# Designing a nanobody against an Enterococcus TfoX C-terminal domain-containing protein

Target, a TfoX C-terminal domain-containing protein from Enterococcus: MDFEGVPGIGPVTVEKLRKVGITSLEELEEIGSMNAFLMVREMVDKGACLSFLYGLEGAVQKKRSKELSISTKEKLRRFVQSLNQEQ

Starting nanobody, numbered sequentially along the chain: QVQLVESGGGVVQTGDSLMLSCTVSGHISGKSWVGWFRQTPRKQREFVAAIHWGSGITIYGNSVKGRFTVSRDNAKNMVYLRMNSLKPEDTAVYFCAVMEPRSGTVIDPEDYNYWGQGTQVTVSS

Predicted complex (target, then binder):
Amino acid sequence: MDFEGVPGIGPVTVEKLRKVGITSLEELEEIGSMNAFLMVREMVDKGACLSFLYGLEGAVQKKRSKELSISTKEKLRRFVQSLNQEQ
Amino acid sequence: QVQLVESGGGVVQTGDSLMLSCTVSGHISGKSWVGWFRQTPRKQREFVAAIHWGSGITIYGNSVKGRFTVSRDNAKNMVYLRMNSLKPEDTAVYFCAVMEPRSGTVIDPEDYNYWGQGTQVTVSS
Repeated sequence: MDFEGVPGIGPVTVEKLRKVGITSLEELEEIGSMNAFLMVREMVDKGACLSFLYGLEGAVQKKRSKELSISTKEKLRRFVQSLNQEQ
Repeated sequence: QVQLVESGGGVVQTGDSLMLSCTVSGHISGKSWVGWFRQTPRKQREFVAAIHWGSGITIYGNSVKGRFTVSRDNAKNMVYLRMNSLKPEDTAVYFCAVMEPRSGTVIDPEDYNYWGQGTQVTVSS
């Protein structure tokens, strides 16, 4: 199954995921939003930001990004902050 | 349930190549990651590289990108780390580790469930 009908991720995000070898929602779920974000940020889009990560996690949870819980968003925000501090 | 044994460490010269192996005993889910970390005295374990067991997708740490390659052989339950253009700064104990699905992110050693004992790599100047 590809990304057909997945809320929260559009054609631009799908193309970025495909460039790093993630070609289906099942693969994205297996890889995880944070790991997929690392791959995209490194290989495709150095400017990938927190809202992009929210979209990936939304796809994994089958929710729009604004429907993610406060604790989920805080976990993702801390993750991105840790990446910026390391480089 | 999962046991890991690293091998292939040793003493080499600056500019040399070396290949480490990690033998994994037990079942590895296709959704798991196998990672390599390294540690020097006085420092925390540094993420080196990881490979997704099922898909073969790889992630590399900034300090080794372009020089190191991680690969796996699913049939033999083995993971390899090919290290090229070695520098004295690469001197460390290298560990392989397994992260079960949904445990976290490959760059955080605390998210890994099983660890090997490590193998020493020493790069002489």

All structures and changes in binding were computed, not measured.

## Candidate 1: S55H/T105S

S55H/T105S was predicted to be favorable for binding. In the binder's CDR2, H55 reached target E27, whereas S55 had lacked a consistent partner. In CDR3, S105 stayed against target M34 and F79 but gave up threonine's hydrogen bond to target N35. Binder W33, in CDR1, gained a hydrogen bond to the backbone of target I31.

Removing threonine's methyl group may have let the loops settle better, although this candidate did not separate the substitutions. Both entered the baseline, the design on which the next candidate was built.

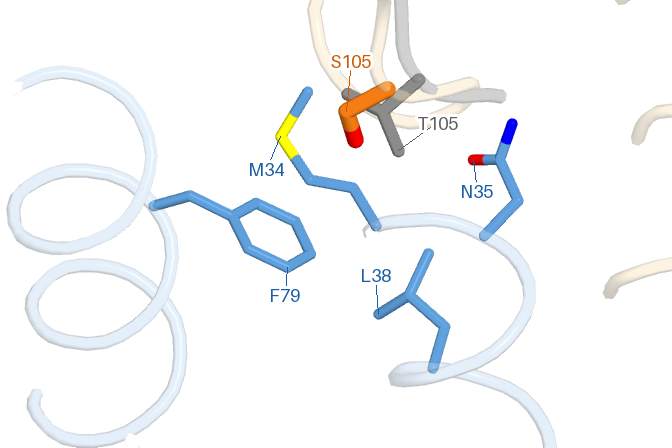
T105S near target M34, N35 and F79, with the old side chain gray, the new one orange and target residues blue. Throughout, dashed lines are the polar contacts of just the one model drawn; the text counts only contacts that most of the models share.

## Candidate 2: V106I

On this prediction, V106I would make binding weaker. The CDR3 residue kept its backbone hydrogen bond to target N35 and extended to target L38, but binder I59 lost contact with N35. The extra carbon may have gained its contact at a neighbor's expense, and V106 was retained.

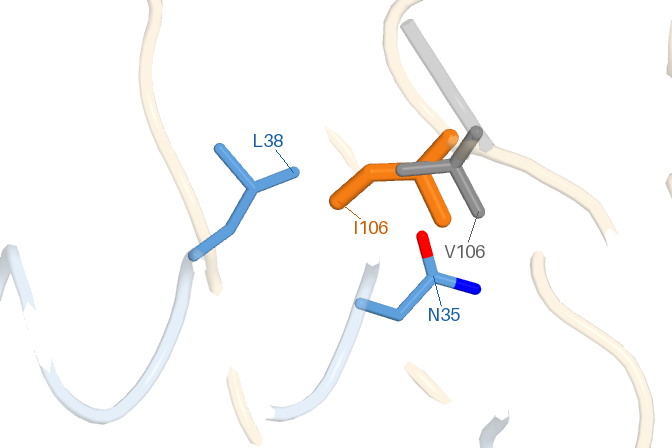
V106I beside target N35 and L38.

## Candidate 3: H52D/I59L

H52D/I59L left the nanobody a much weaker predicted binder. In CDR2, H52 had rested against target E30 and I31 and hydrogen-bonded to the E30 backbone, while D52 held no lasting contact. Binder residue 59 moved from target N35 and M39 to L38 and E42. The nanobody repositioned, and its W33 left target I31 and N35 for M39.

Aspartate was plausibly repelled by the nearby glutamates, but leucine's different branching could also have contributed. Neither substitution was kept.

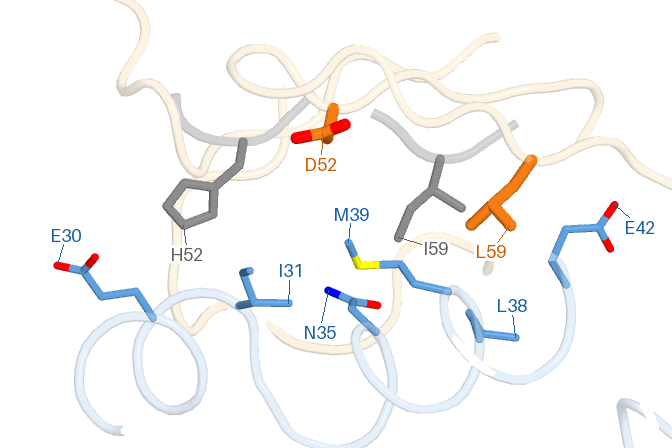
H52D/I59L with target E30, I31, N35, L38, M39 and E42.

## Candidate 4: I57Y/S105W

By the model's reckoning, the I57Y/S105W variant was a far weaker binder than the baseline. Previously, I57 in the binder's CDR2 had lain against target I31 and M39, and binder S105 against target M34 and F79. Large rings may have crowded either site, but the variant could not be placed reliably, so its contacts were unknown. It was discarded.

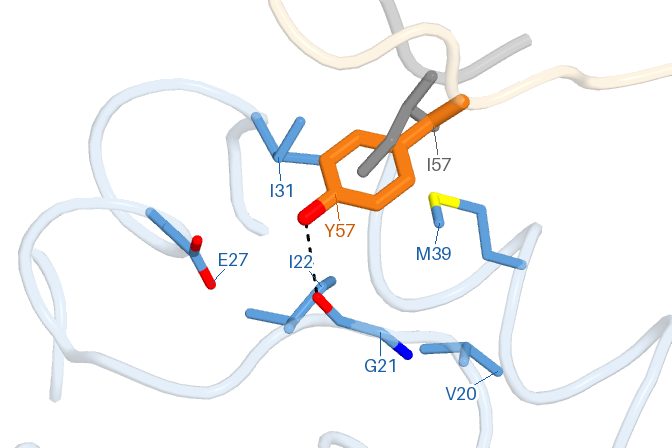
I57Y among target V20, I22, E27, I31 and M39.

## Candidate 5: S105N/V106H

S105N/V106H was computed to be strongly unfavorable and was dropped. It put larger, polar side chains into the stretch of CDR3 that had met target M34, N35 and F79. These may have suited the partly hydrophobic surface poorly, though no trustworthy complex emerged to show how.

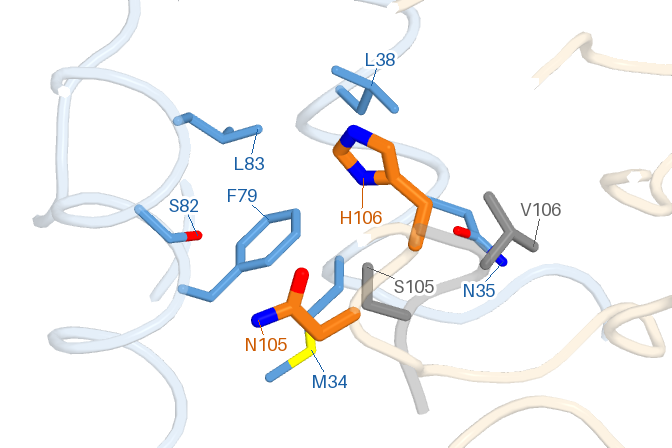
S105N/V106H near target M34, N35, L38 and F79.

## Candidate 6: I59V

According to the prediction, I59V would make binding much weaker. Binder I59 had contacted target N35 and M39, whereas V59 met target L38 in an altered binding orientation. Binder W33 and H52 both lost their hold on target I31, and new contacts, including those of binder N62 with target E86 and Q87, did not compensate.

Valine is only one carbon smaller, which suggested that isoleucine's reach helped seat the whole interface. I59 stayed.

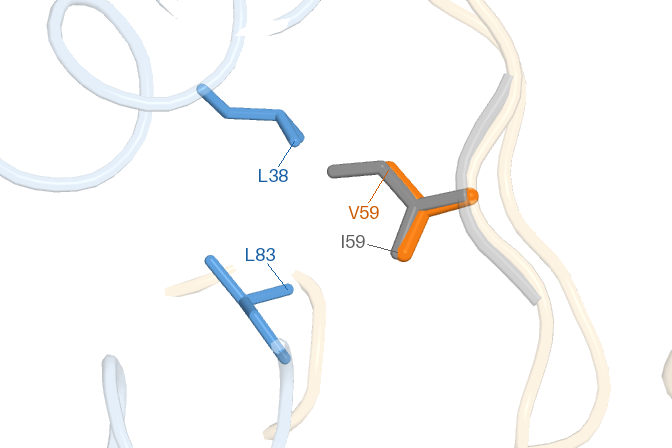
I59V with target L38 and L83, the old binder superimposed on the new pose.

## Candidate 7: I59R/D111P

I59R/D111P made the nanobody a far weaker binder in the model, with no dependable placement on the target. Arginine brought a long, charged side chain to the position facing target N35 and M39. Proline restricted the CDR3 backbone where binder D111 had only grazed target K75. Either could have been responsible, and both were rejected.

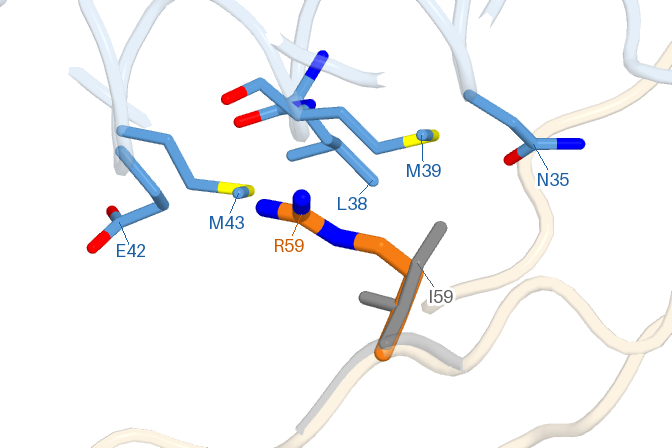
I59R near target N35, L38, M39 and E42, the variant superimposed on the earlier design's pose.

## Candidate 8: S103V/S105V

The model judged the S103V/S105V variant a much weaker binder than the baseline. In CDR3, V103 lost serine's faint contact with target K75, while V105 still lay against target M34 and F79. The hydrogen bond from binder W33 to target I31 disappeared.

Valine branches like the original T105, with which that bond had also been absent, so branching at 105 was a possible cause. V103 could not be excluded, and the baseline stood.

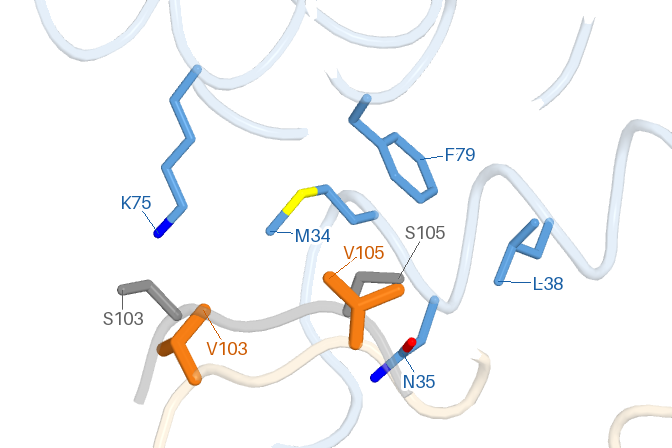
S103V/S105V with target M34, N35, K75 and F79.

## Candidate 9: H52R

For predicted binding, H52R was highly unfavorable. Binder R52 formed a salt bridge with target E27 and still touched target I31, but lacked histidine's hydrogen bond to the target E30 backbone. Binder K31 gained a salt bridge with that glutamate, while binder W33 came away from target I31 and N35.

Complementary charge apparently could not make up for the disrupted fit, and H52 was kept.

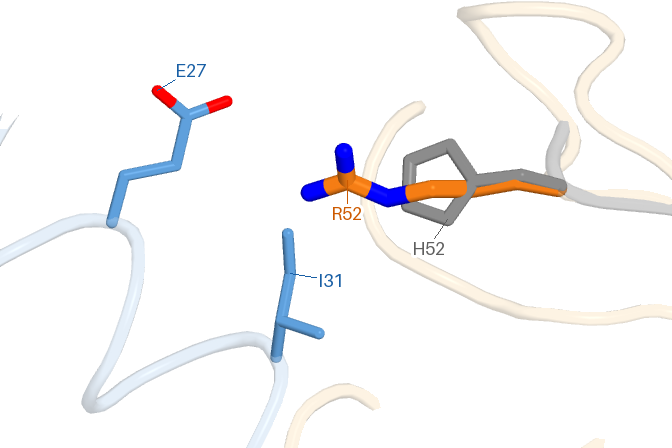
H52R beside target E27 and I31, the old binder superimposed on the new pose.

## Candidate 10: S105M/I107W

On this prediction, S105M/I107W would weaken binding greatly. Both CDR3 positions had leaned on target F79. Methionine and tryptophan often pair well with phenylalanine, but there may have been no room for them here. The modelled complex was too uncertain to tell, and the pair was set aside.

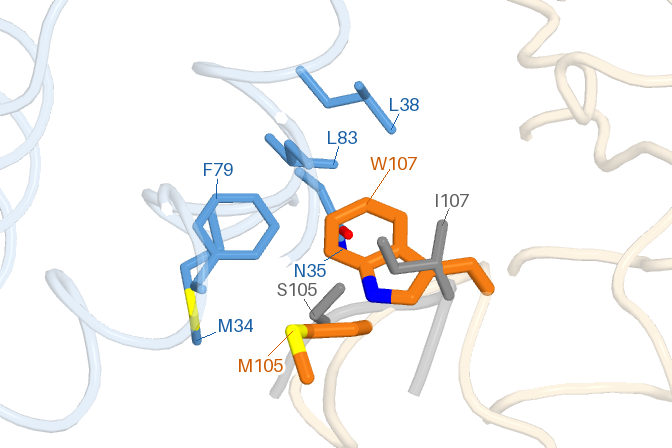
S105M/I107W near target M34, L38, F79 and L83.

## Candidate 11: S105P

S105P left the nanobody a weaker predicted binder. Proline preserved the contacts with target M34 and F79, but binder V106 no longer nestled against target N35, and binder W33 lost its hydrogen bond to target I31. The rigid ring may have changed how CDR3 sat, with effects reaching CDR1. Serine remained.

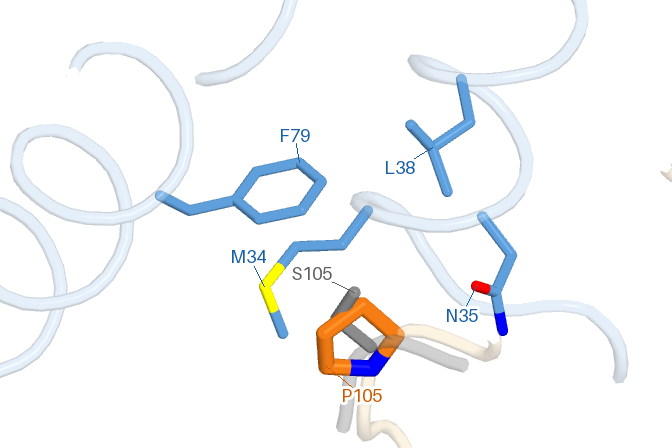
S105P beside target M34, N35, L38 and F79.

## Candidate 12: H55G/S103R

As modelled, the H55G/S103R variant bound far more weakly than the baseline. Binder G55 had no side chain to reach target E27, and binder R103 merely brushed target M34, E57, V60, Q61 and K75. Binder W33 again lost its hydrogen bond. A looser CDR2 or a poorly accommodated arginine could have explained the result, and neither substitution was adopted.

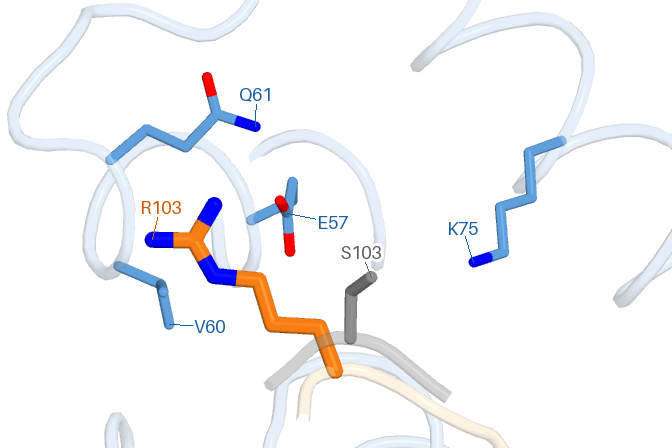
S103R near target E57, V60, Q61 and K75.

## Candidate 13: P101A/R102S

P101A/R102S was favorable in the prediction. Neither CDR3 position had engaged the target consistently before. Binder A101 still did not, but S102 settled against target E30 and hydrogen-bonded to the backbone of target E29.

A small polar residue may have approached more closely than arginine could, and removing proline may have freed the loop to follow. The pair joined the baseline with its individual contributions unresolved.

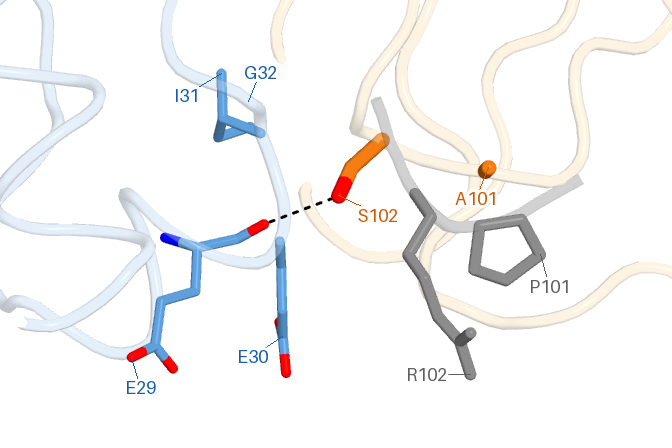
P101A/R102S with target E29, E30, I31 and G32.

## Candidate 14: S105Y

The calculation indicated that S105Y would make binding much weaker. Tyrosine still met target M34 and F79, but binder I107 lost contact with F79, and K65 in the binder's framework no longer rested against target E42. The ring probably displaced its neighbors, direct evidence within the model that bulk at 105 was costly. S105 was retained.

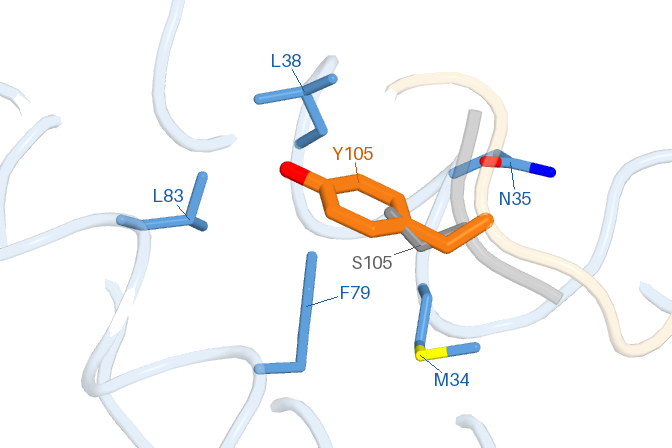
S105Y among target M34, N35, L38, F79 and L83.

## Candidate 15: I57L

I57L made the nanobody a stronger predicted binder and was carried forward. Like isoleucine, leucine at this CDR2 position lay against target I31 and M39, so the contacts alone did not explain the gain. Its different branching may have fitted that hydrophobic patch better.

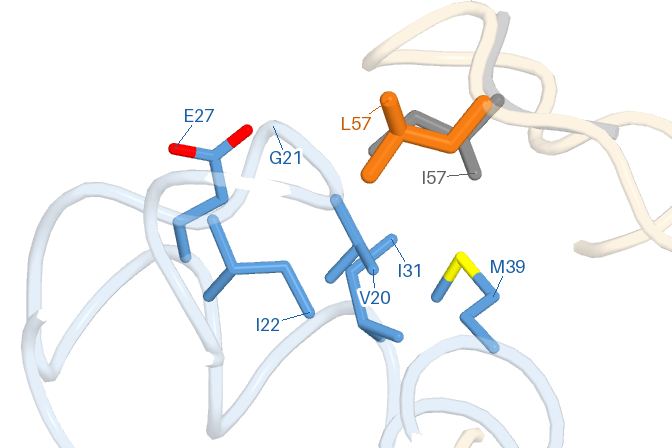
I57L among target V20, I22, E27, I31 and M39.

## Candidate 16: H55S

By the model's reckoning, the H55S variant was about as good a binder as the baseline. Binder H55 had by now been touching target E27 and I31 and hydrogen-bonding to target E30, whereas S55 only skimmed I31. Those histidine contacts therefore seemed to add little.

This reversion hinted that T105S had driven the gain in candidate 1, although the surrounding sequence had since changed. The baseline kept H55.

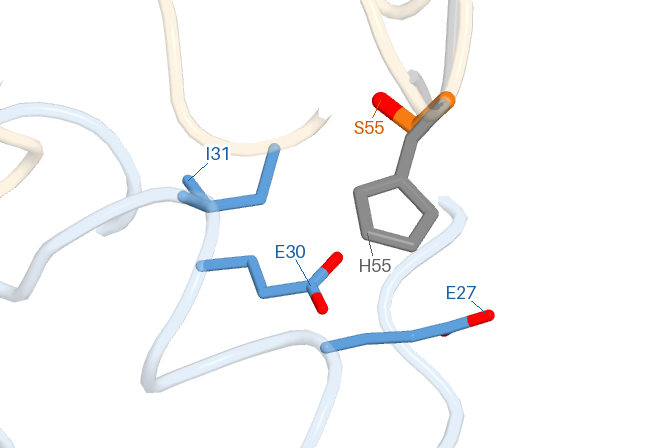
H55S beside target E27, E30 and I31.

## The final design and what the predictions favored

The best design carried S55H/I57L/P101A/R102S/T105S and was predicted to bind far better than the starting nanobody.

Final sequence: QVQLVESGGGVVQTGDSLMLSCTVSGHISGKSWVGWFRQTPRKQREFVAAIHWGHGLTIYGNSVKGRFTVSRDNAKNMVYLRMNSLKPEDTAVYFCAVMEASSGSVIDPEDYNYWGQGTQVTVSS

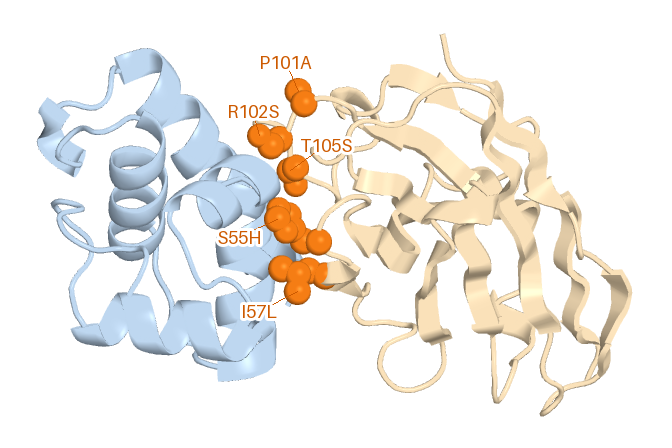
The final complex, with the target pale blue, the binder pale orange and side chains that differ from the start shown as orange spheres.

The predictions favored a close fit to a largely helical target surface. Around target E30, I31 and N35, binder W33 and H52 combined ring contacts with hydrogen bonds to the target backbone, and the W33 bond was missing from many poorer candidates. Target I31 and M39 suited medium-sized aliphatic side chains, with leucine at binder position 57 and isoleucine at 59 the best of those tried. Binder K65 supplied a salt bridge to target E42, while binder position 55 accepted histidine or serine.

In CDR3, the model favored small residues: alanine at 101 together with serine at 102, serine retained at 103, and especially serine at 105, facing target M34 and F79. Beside them, binder V106 held target N35 through its backbone, and binder I107 lay against target F79.

The predictions argued against bulk or proline at binder position 105, enlarging V106, shortening I59 and replacing H52 with a charged residue. New contacts, even salt bridges, did not pay when they disturbed this arrangement.